Client: What surface of the target does this binder cover?

Consultant: It covers a largely hydrophobic patch of helices, the neighbouring loops and an exposed strand edge on a bacterial acyltransferase domain-containing protein. Every structure and binding effect here is inferred by computation rather than observed.

Client: The target sequence is: GAQQLGMGRALLESCAAYRATFEEACGYFDELLDLPLRDVMFAEEGSEAAARLNETAYAQPALFTVEVALFRQLEQWGIAPDILLGHS

The starting minibinder, 91 residues long, is: MEKYRSLKAPIDGGYVLFVYIVPEDDDMLLILLIVPKEKAEEVEINAEELVRIFAEGEFEIDSENVRIIRAKGKREEAEKLLEQLEEIANQ

Structure prediction before any mutation:
């Protein structure tokens, strides 16, 4: 179509390990957050839901979710991650 | 001379994914960075140095707003991944 999907949404549509891991992580965080994580991550730009990603309580889970889903998808593709940086 | 290939793609939530692919003999080294979009220009300006540092493998970065994945794969597998990521980025 005429609109561009973000890389994250396209990965969910195309990549089974990414999707499975993303959904698992969202399931965990949704028990801790007052809005579903994926709704905040995929909300329309400028909306109140999208603005919640400015909060650390949503930003850190969102980054973790994308990172771990990418990690698992790389493994499924036979590409072995050997360094993860940026989380404590 | 071509030291690495790069891909930049926005990720929902105000982040940008950078993928750097560095040929190493029969293998390819992949460096994936997830950064806030306001940091994307800094990453681009410093890309050559960042790639060199991460390819050498000995640095720790203490940043809660950046995520880095380094991975190594066979050339064939890494080329397939690059094709998939480029296709996704151009949608």
């Amino acid at each position: 179509g005429a609109q561009q999907l973000g890389m994250g949404r396209a990965l969910l549509e195309s990549c089974a390990a990414y999707r499975a891991t993303f959904e698992e992580a969202c399931g965990y965080f949704d028990e801790l957050l007052d809005l579903p994580l994926r709704d905040v991550m995929f909300a329309e730009e400028g909306s109140e839901a999208a603005a919640r990603l400015n909060e650390t309580a949503y930003a850190q889970p969102a980054l973790f979710t994308v990172e771990v889903a990418l990690f698992r998808q790389l493994e499924q593709w036979g590409i072995a991650p050997d360094i993860l940086l940026g989380h404590s | 001379m071509e030291k690495y290939r790069s891909l930049k793609a926005p990720i929902d939530g105000g982040y940008v994914l950078f993928v750097y692919i560095v040929p190493e003999d029969d293998d390819m080294l992949l460096i994936l960075l997830i950064v806030p979009k306001e940091k994307a220009e800094e990453v681009e300006i410093n890309a050559e140095e960042l790639v060199r540092i991460f390819a050498e493998g000995e640095f720790e970065i203490d940043s809660e707003n950046v995520r880095i994945i380094r991975a190594k794969g066979k050339r064939e597998e890494a080329e397939k991944l690059l094709e998939q990521l480029e296709e996704i980025a151009n949608q």

Each mutant is compared with the baseline, the best design so far. Binder L81, in helix 2, rests against target W77 and I79. Is L81H predicted to strengthen or weaken binding?

Consultant: It is predicted to strengthen it greatly, and becomes the baseline. H81 still lies against target W77 and now hydrogen-bonds to it, while binder A71 picks up target I79. Histidine probably suits this spot by offering both a flat ring and a polar bond.

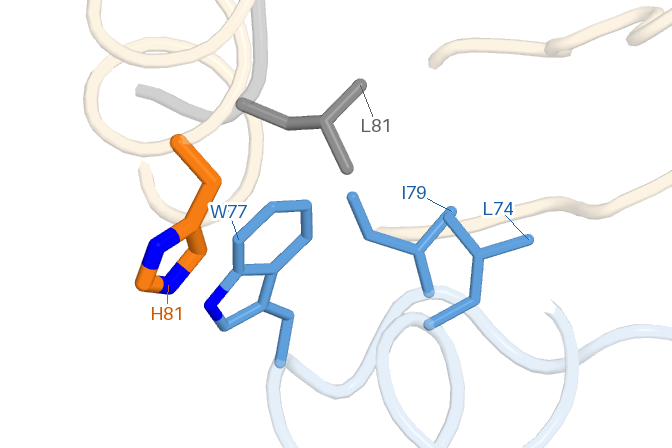
L81H beside target L74, W77 and I79, with the old side chain gray, the new one orange and target residues blue. Only one of the repeated predictions is pictured each time, with dashes for its possible hydrogen bonds; the description keeps to bonds found in a majority of the models.

Client: Binder G13, in a loop, only grazes target M41 and L53. Can G13N be regarded as beneficial?

Consultant: Yes, a benefit is predicted, and it joins the baseline. N13 hydrogen-bonds to the backbone of target V40, M41 and A43 and nestles against M41 and A50. Its amide, both donor and acceptor, seems to outweigh losses that include the salt bridge from binder K37 to target E45.

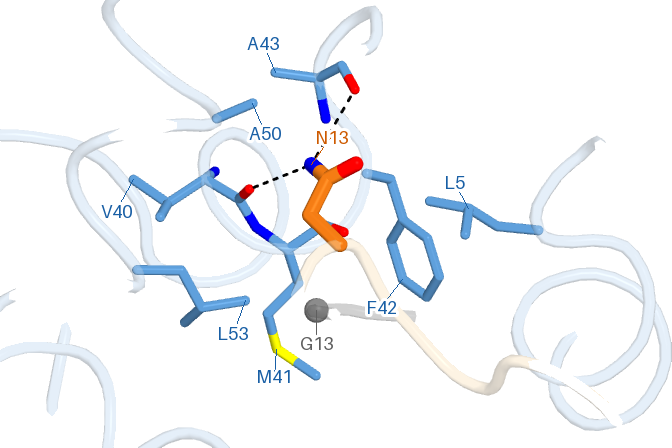
G13N with target V40, M41, A43 and A50.

Client: Binder Q84, in helix 2, brushes target S14, C15 and W77. Is the Q84K mutant a better binder than the baseline?

Consultant: No, they are predicted to be on par, so Q84 stays. The lysine hydrogen-bonds to the backbone of target S14, but a peripheral bond competing with water may be worth little.

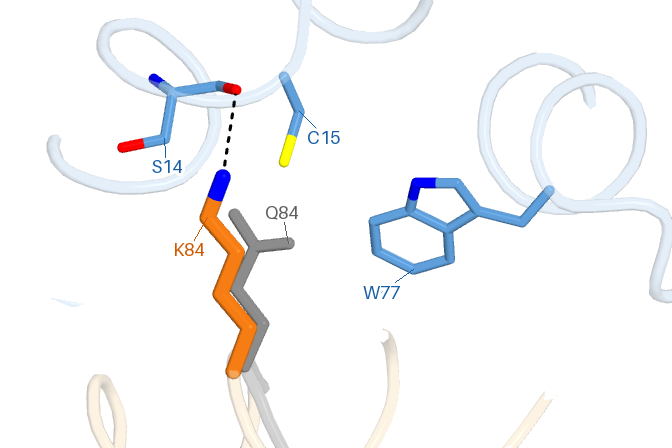
Q84K with target S14, C15 and W77.

Client: Binder A71, in strand 4, touches target I79 and P81. In binder helix 2, A78 meets target I79 and L85 meets target W77. Do A71I, A78Q and L85K together make the binder stickier?

Consultant: No, far less sticky in the prediction, and none is kept. No reliable bound arrangement emerges. Crowding near target I79 or a charge replacing hydrophobic contact could be responsible, but the mutations cannot be separated here.

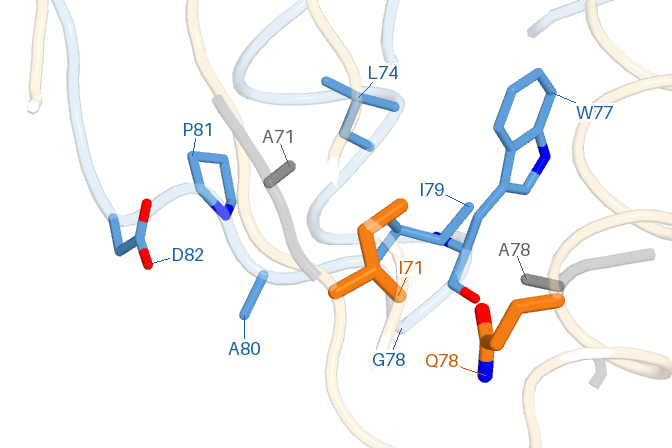
A71I and A78Q, overlaid on the baseline pose, with target W77, I79 and P81.

Client: Binder R67, in strand 4, forms a salt bridge with target E67, hydrogen-bonds to target Q60 and the H87 backbone, and lies against target L63 and G86. Does R67N strengthen or weaken binding?

Consultant: Neither; predicted binding stays about the same, and R67 remains. Asparagine hydrogen-bonds to target E67 and keeps the H87 bond and much of the packing. That suggests a neutral polar partner can replace the salt bridge.

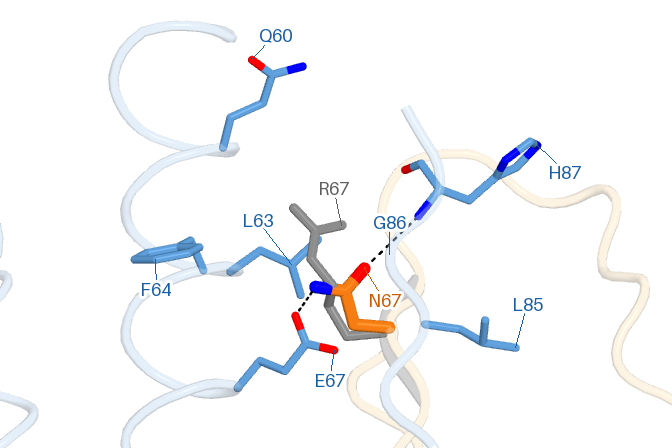
R67N with target Q60, L63, E67 and H87.

Client: Binder F59, in a loop, leans on target I83 and L85. Is F59E beneficial for engaging the target?

Consultant: No, it is computed to be inconsequential and is not adopted. Glutamate finds no lasting contact, while binder F54 now reaches target L85, perhaps compensating for the missing ring.

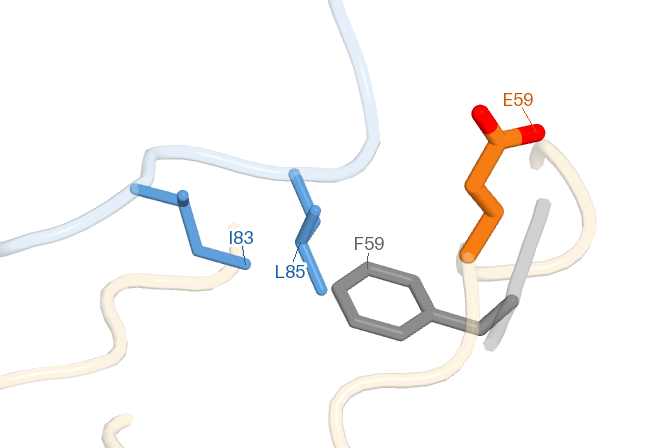
F59E with target I83 and L85.

Client: F59L puts leucine in place of that ring against target I83 and L85. Is this a better binder?

Consultant: No, the predictions put them level, so the baseline stands. Leucine touches both residues, apparently an adequate hydrophobic substitute with nothing extra to offer.

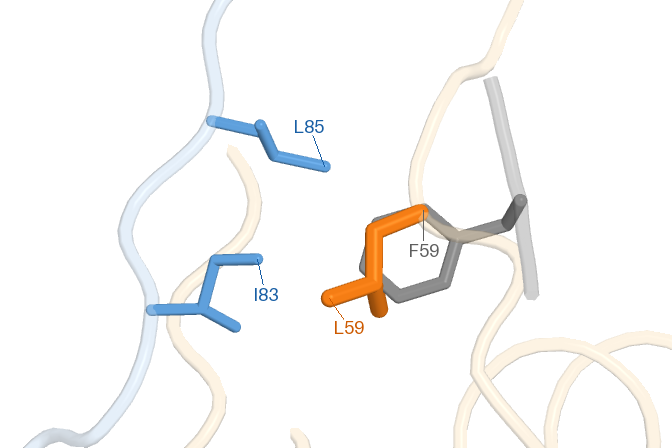
F59L with target I83 and L85.

Client: Binder L32, in strand 3, contacts target L70 and L74, binder F59 contacts target I83 and L85, and binder H81 bonds to target W77. Do L32E, F59L and H81Y make it stickier?

Consultant: No, it is expected to be much less sticky, and the set is dropped. The complex cannot be modelled with confidence. Since F59L alone is neutral, suspicion falls on burying a carboxylate among leucines, replacing the histidine with a larger ring, or both.

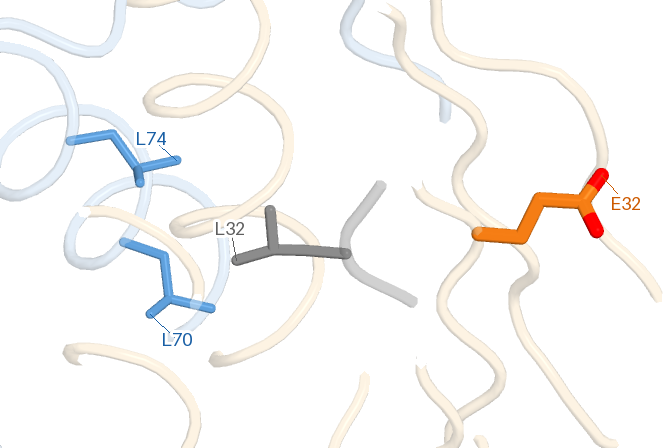
L32E, overlaid on the baseline pose, with target L70 and L74.

Client: Back at binder F59, which touches target I83 and L85, is F59Y predicted to strengthen or weaken binding?

Consultant: Neither; predicted binding hardly moves, and F59 stays. Tyrosine makes no consistent target contact. With glutamate, leucine and tyrosine all tolerated, this side chain probably contributes little.

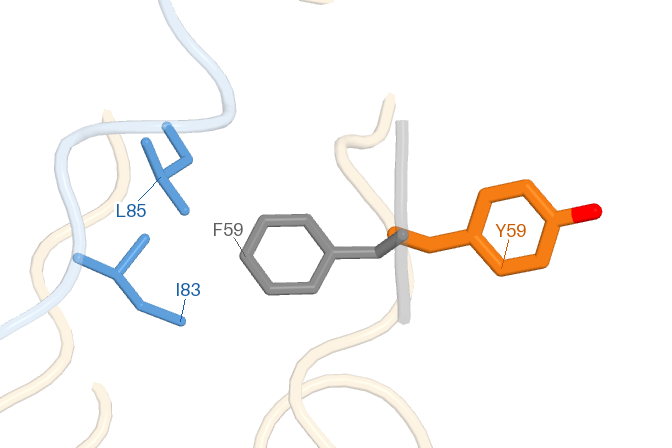
F59Y with target I83 and L85.

Client: Binder A71 sits against target I79 and P81. Can A71L alone be regarded as beneficial?

Consultant: No, it is predicted to be severely detrimental and is discarded. The binder has no dependable placement. Its neighbours R70 and K72 pair with the target's strand backbone in the baseline, so a larger side chain plausibly pries the strands apart. That also fits the mutant containing A71I.

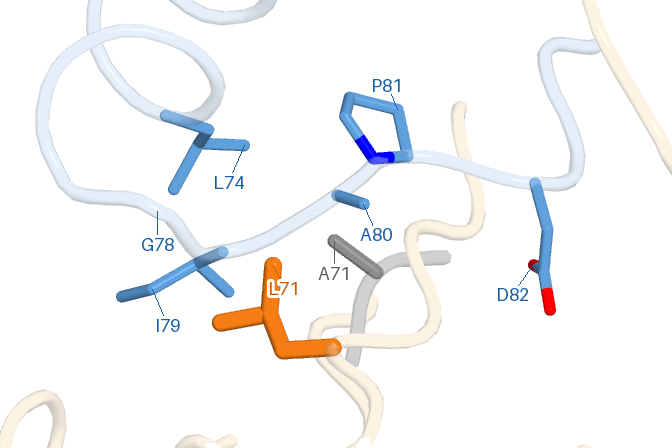
A71L, overlaid on the baseline pose, with target I79, A80 and P81.

Client: Binder N13 bonds to the backbone of target V40, M41 and A43 and touches A50. Is the N13W version a better binder?

Consultant: No, it is predicted to be poorer, so N13 stays. Tryptophan lies against target M41, L53 and V66 but loses those hydrogen bonds. As asparagine beats both glycine and tryptophan, polar fit seems to matter more than bulk.

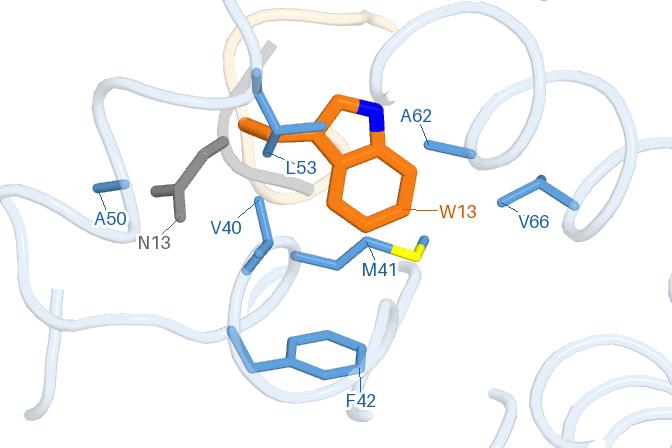
N13W with target V40, M41, L53 and V66.

Client: Binder I11, in strand 1, touches target M7, G8 and V66. Binder R70 pairs its backbone with target D82 and I83 and salt-bridges D82, while binder K72 pairs with target A80. Do I11L, R70Y and K72E make it stickier?

Consultant: No, far less sticky by prediction, and none carries forward. No trustworthy complex results. Removing arginine and adding glutamate near the acidic target D82 could be unfavorable, though the altered shape at binder position 11 may also matter.

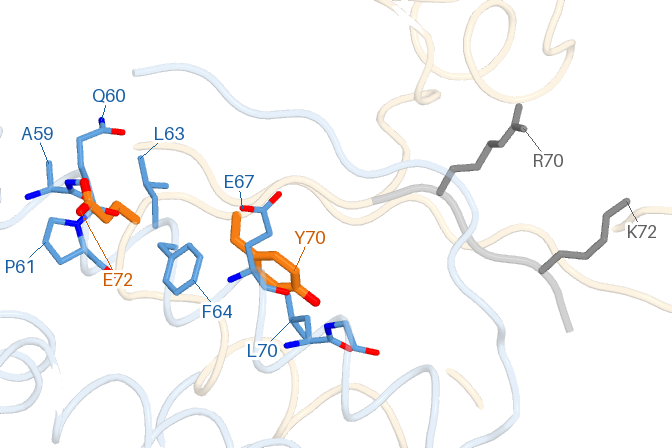
R70Y and K72E, overlaid on the baseline pose, with target Q60, L63, E67 and L70.

Client: Binder Y15, in strand 2, rests on target L53 and L63. Binder K72 has its backbone bond to target A80, and binder E77, in helix 2, has no stable contact. Do Y15H, K72R and E77K strengthen or weaken binding?

Consultant: They are predicted to strengthen it, and all three enter the baseline. H15 touches target A59 and L63, R72 keeps the backbone bond and adds a salt bridge to target D82, and K77 has no steady partner. The new charge pair is a plausible explanation, but no mutation can be credited individually.

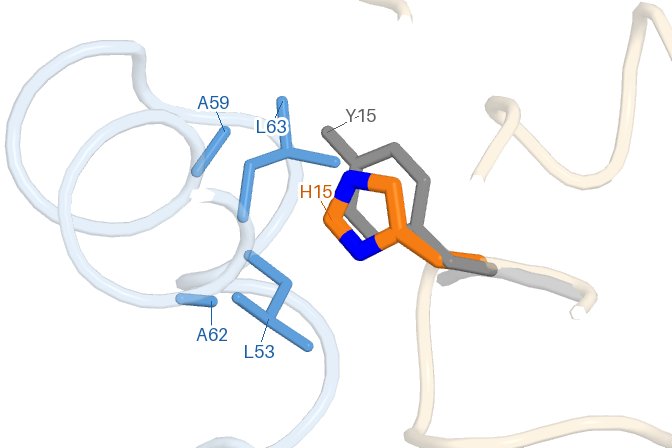
Y15H with target L53, A59, A62 and L63.

Client: In this baseline, binder A71 still meets target I79 and P81. Is A71L beneficial in that setting?

Consultant: No, it is again computed to be highly detrimental, and alanine stays. Once more there is no convincing bound arrangement. The same result in two backgrounds supports the idea that space here is tight.

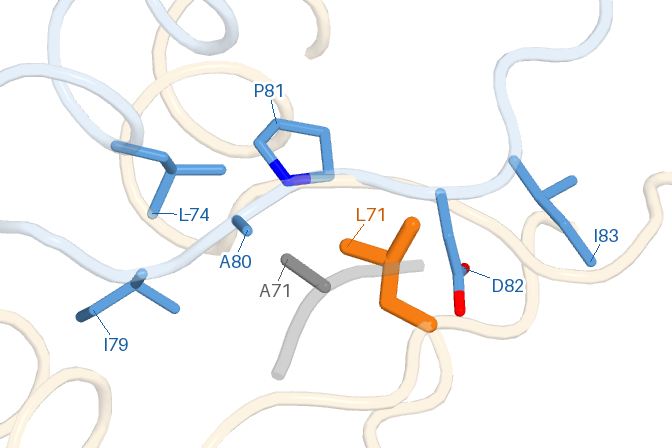
A71L, overlaid on the baseline pose, with target I79, P81, D82 and I83.

Client: Binder R67 salt-bridges target E67, hydrogen-bonds to target Q60 and touches target L63 and G86. Is the R67Y mutant a better binder?

Consultant: No, it is predicted to be a far poorer one and is rejected. Tyrosine lies against target L63, F64, E67 and G86 without either polar bond, and binder E64 loses its backbone bond to target Q60. Arginine and asparagine both bond to target E67, so covering that carboxylate without a partner is probably costly.

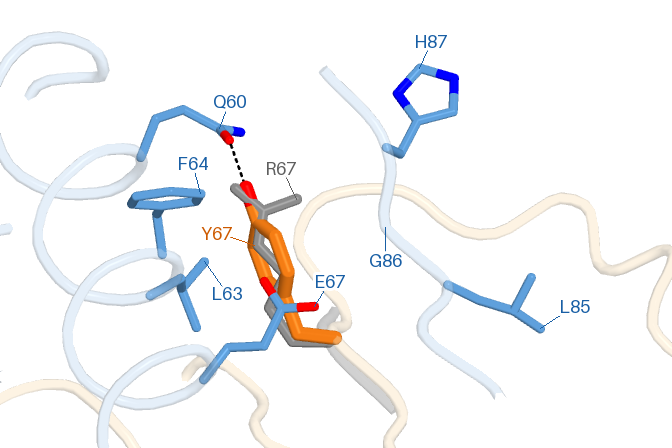
R67Y with target Q60, L63, F64 and E67.

Client: Binder I11 contacts target M7, G8 and V66, binder R70 holds target D82 and I83, and the binder's terminal Q91 skims target Q4. Do I11L, R70I and Q91K make it stickier?

Consultant: No, it is modelled as much less sticky, so the baseline is unchanged. Its position on the target is uncertain. Losing the R70 salt bridge may contribute, but both mutants that replace R70 also carry I11L, so either position could be responsible.

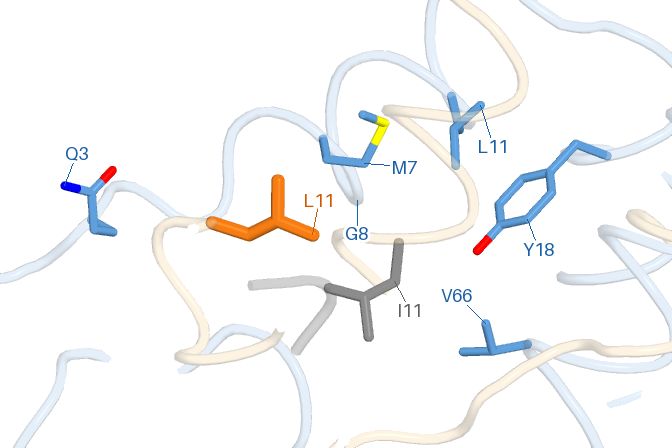
I11L, overlaid on the baseline pose, with target M7, G8 and V66.

Client: Binder L7, in strand 1, makes only glancing contact with target M7. Is L7D predicted to strengthen or weaken binding?

Consultant: It is predicted to weaken it greatly, and L7 stays. Aspartate has no persistent target contact, binder N13 loses its bond to target V40, and binder I88 gains contact with target L11. These shifts hardly explain so large an effect. Aspartate is a poor strand former and might unsettle the binder itself.

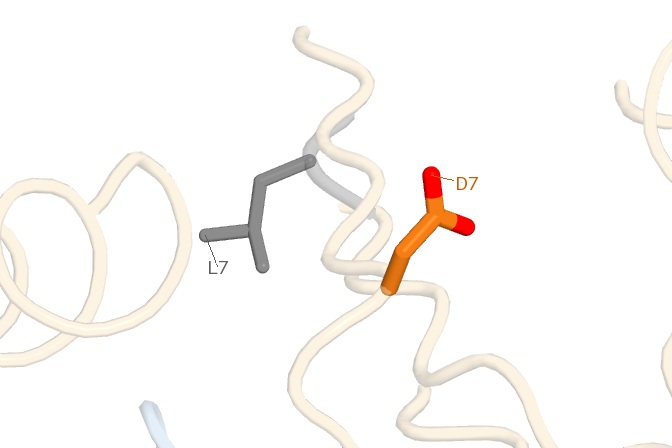
L7D, with the previous binder overlaid on the new pose and no target residue near enough to draw.

Client: Which design comes out best overall?

Consultant: The one carrying L81H, G13N, Y15H, K72R and E77K. It is predicted to bind far better than the start, with a confidently modelled interface. Its sequence is: MEKYRSLKAPIDNGHVLFVYIVPEDDDMLLILLIVPKEKAEEVEINAEELVRIFAEGEFEIDSENVRIIRARGKREKAEKHLEQLEEIANQ

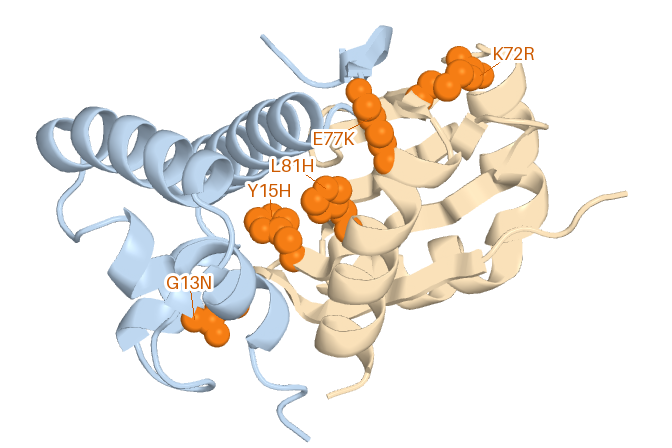
The whole final complex, with the target pale blue, the binder pale orange and side chains that differ from the start as orange spheres.

Client: So what does this target want from a binder?

Consultant: The predictions favor a hydrophobic centre surrounded by well-placed polar bonds. Binder I11, L17, L32 and I34 cover the target helix bearing V66, L70 and L74, though no single mutation isolates their roles. Binder strand 4 pairs with the target's strand edge and favors a small alanine at 71. The clearest predicted gains come from histidine at 81, bonding to target W77, and asparagine at 13, bonding to the backbone around target M41. Binder position 67 favors a polar partner for target E67, either arginine or asparagine. Arginines at binder 70 and 72 complement target D82, although that evidence, like that for H15 and K77, comes from combined mutations.

The predictions argue against bulk at binder position 71, tryptophan at 13, tyrosine at 67 and aspartate at 7, and less certainly against charges at the hydrophobic positions 32 and 85. The substitutions at binder 59 and 84 make little predicted difference, so an extra contact is not in itself a gain.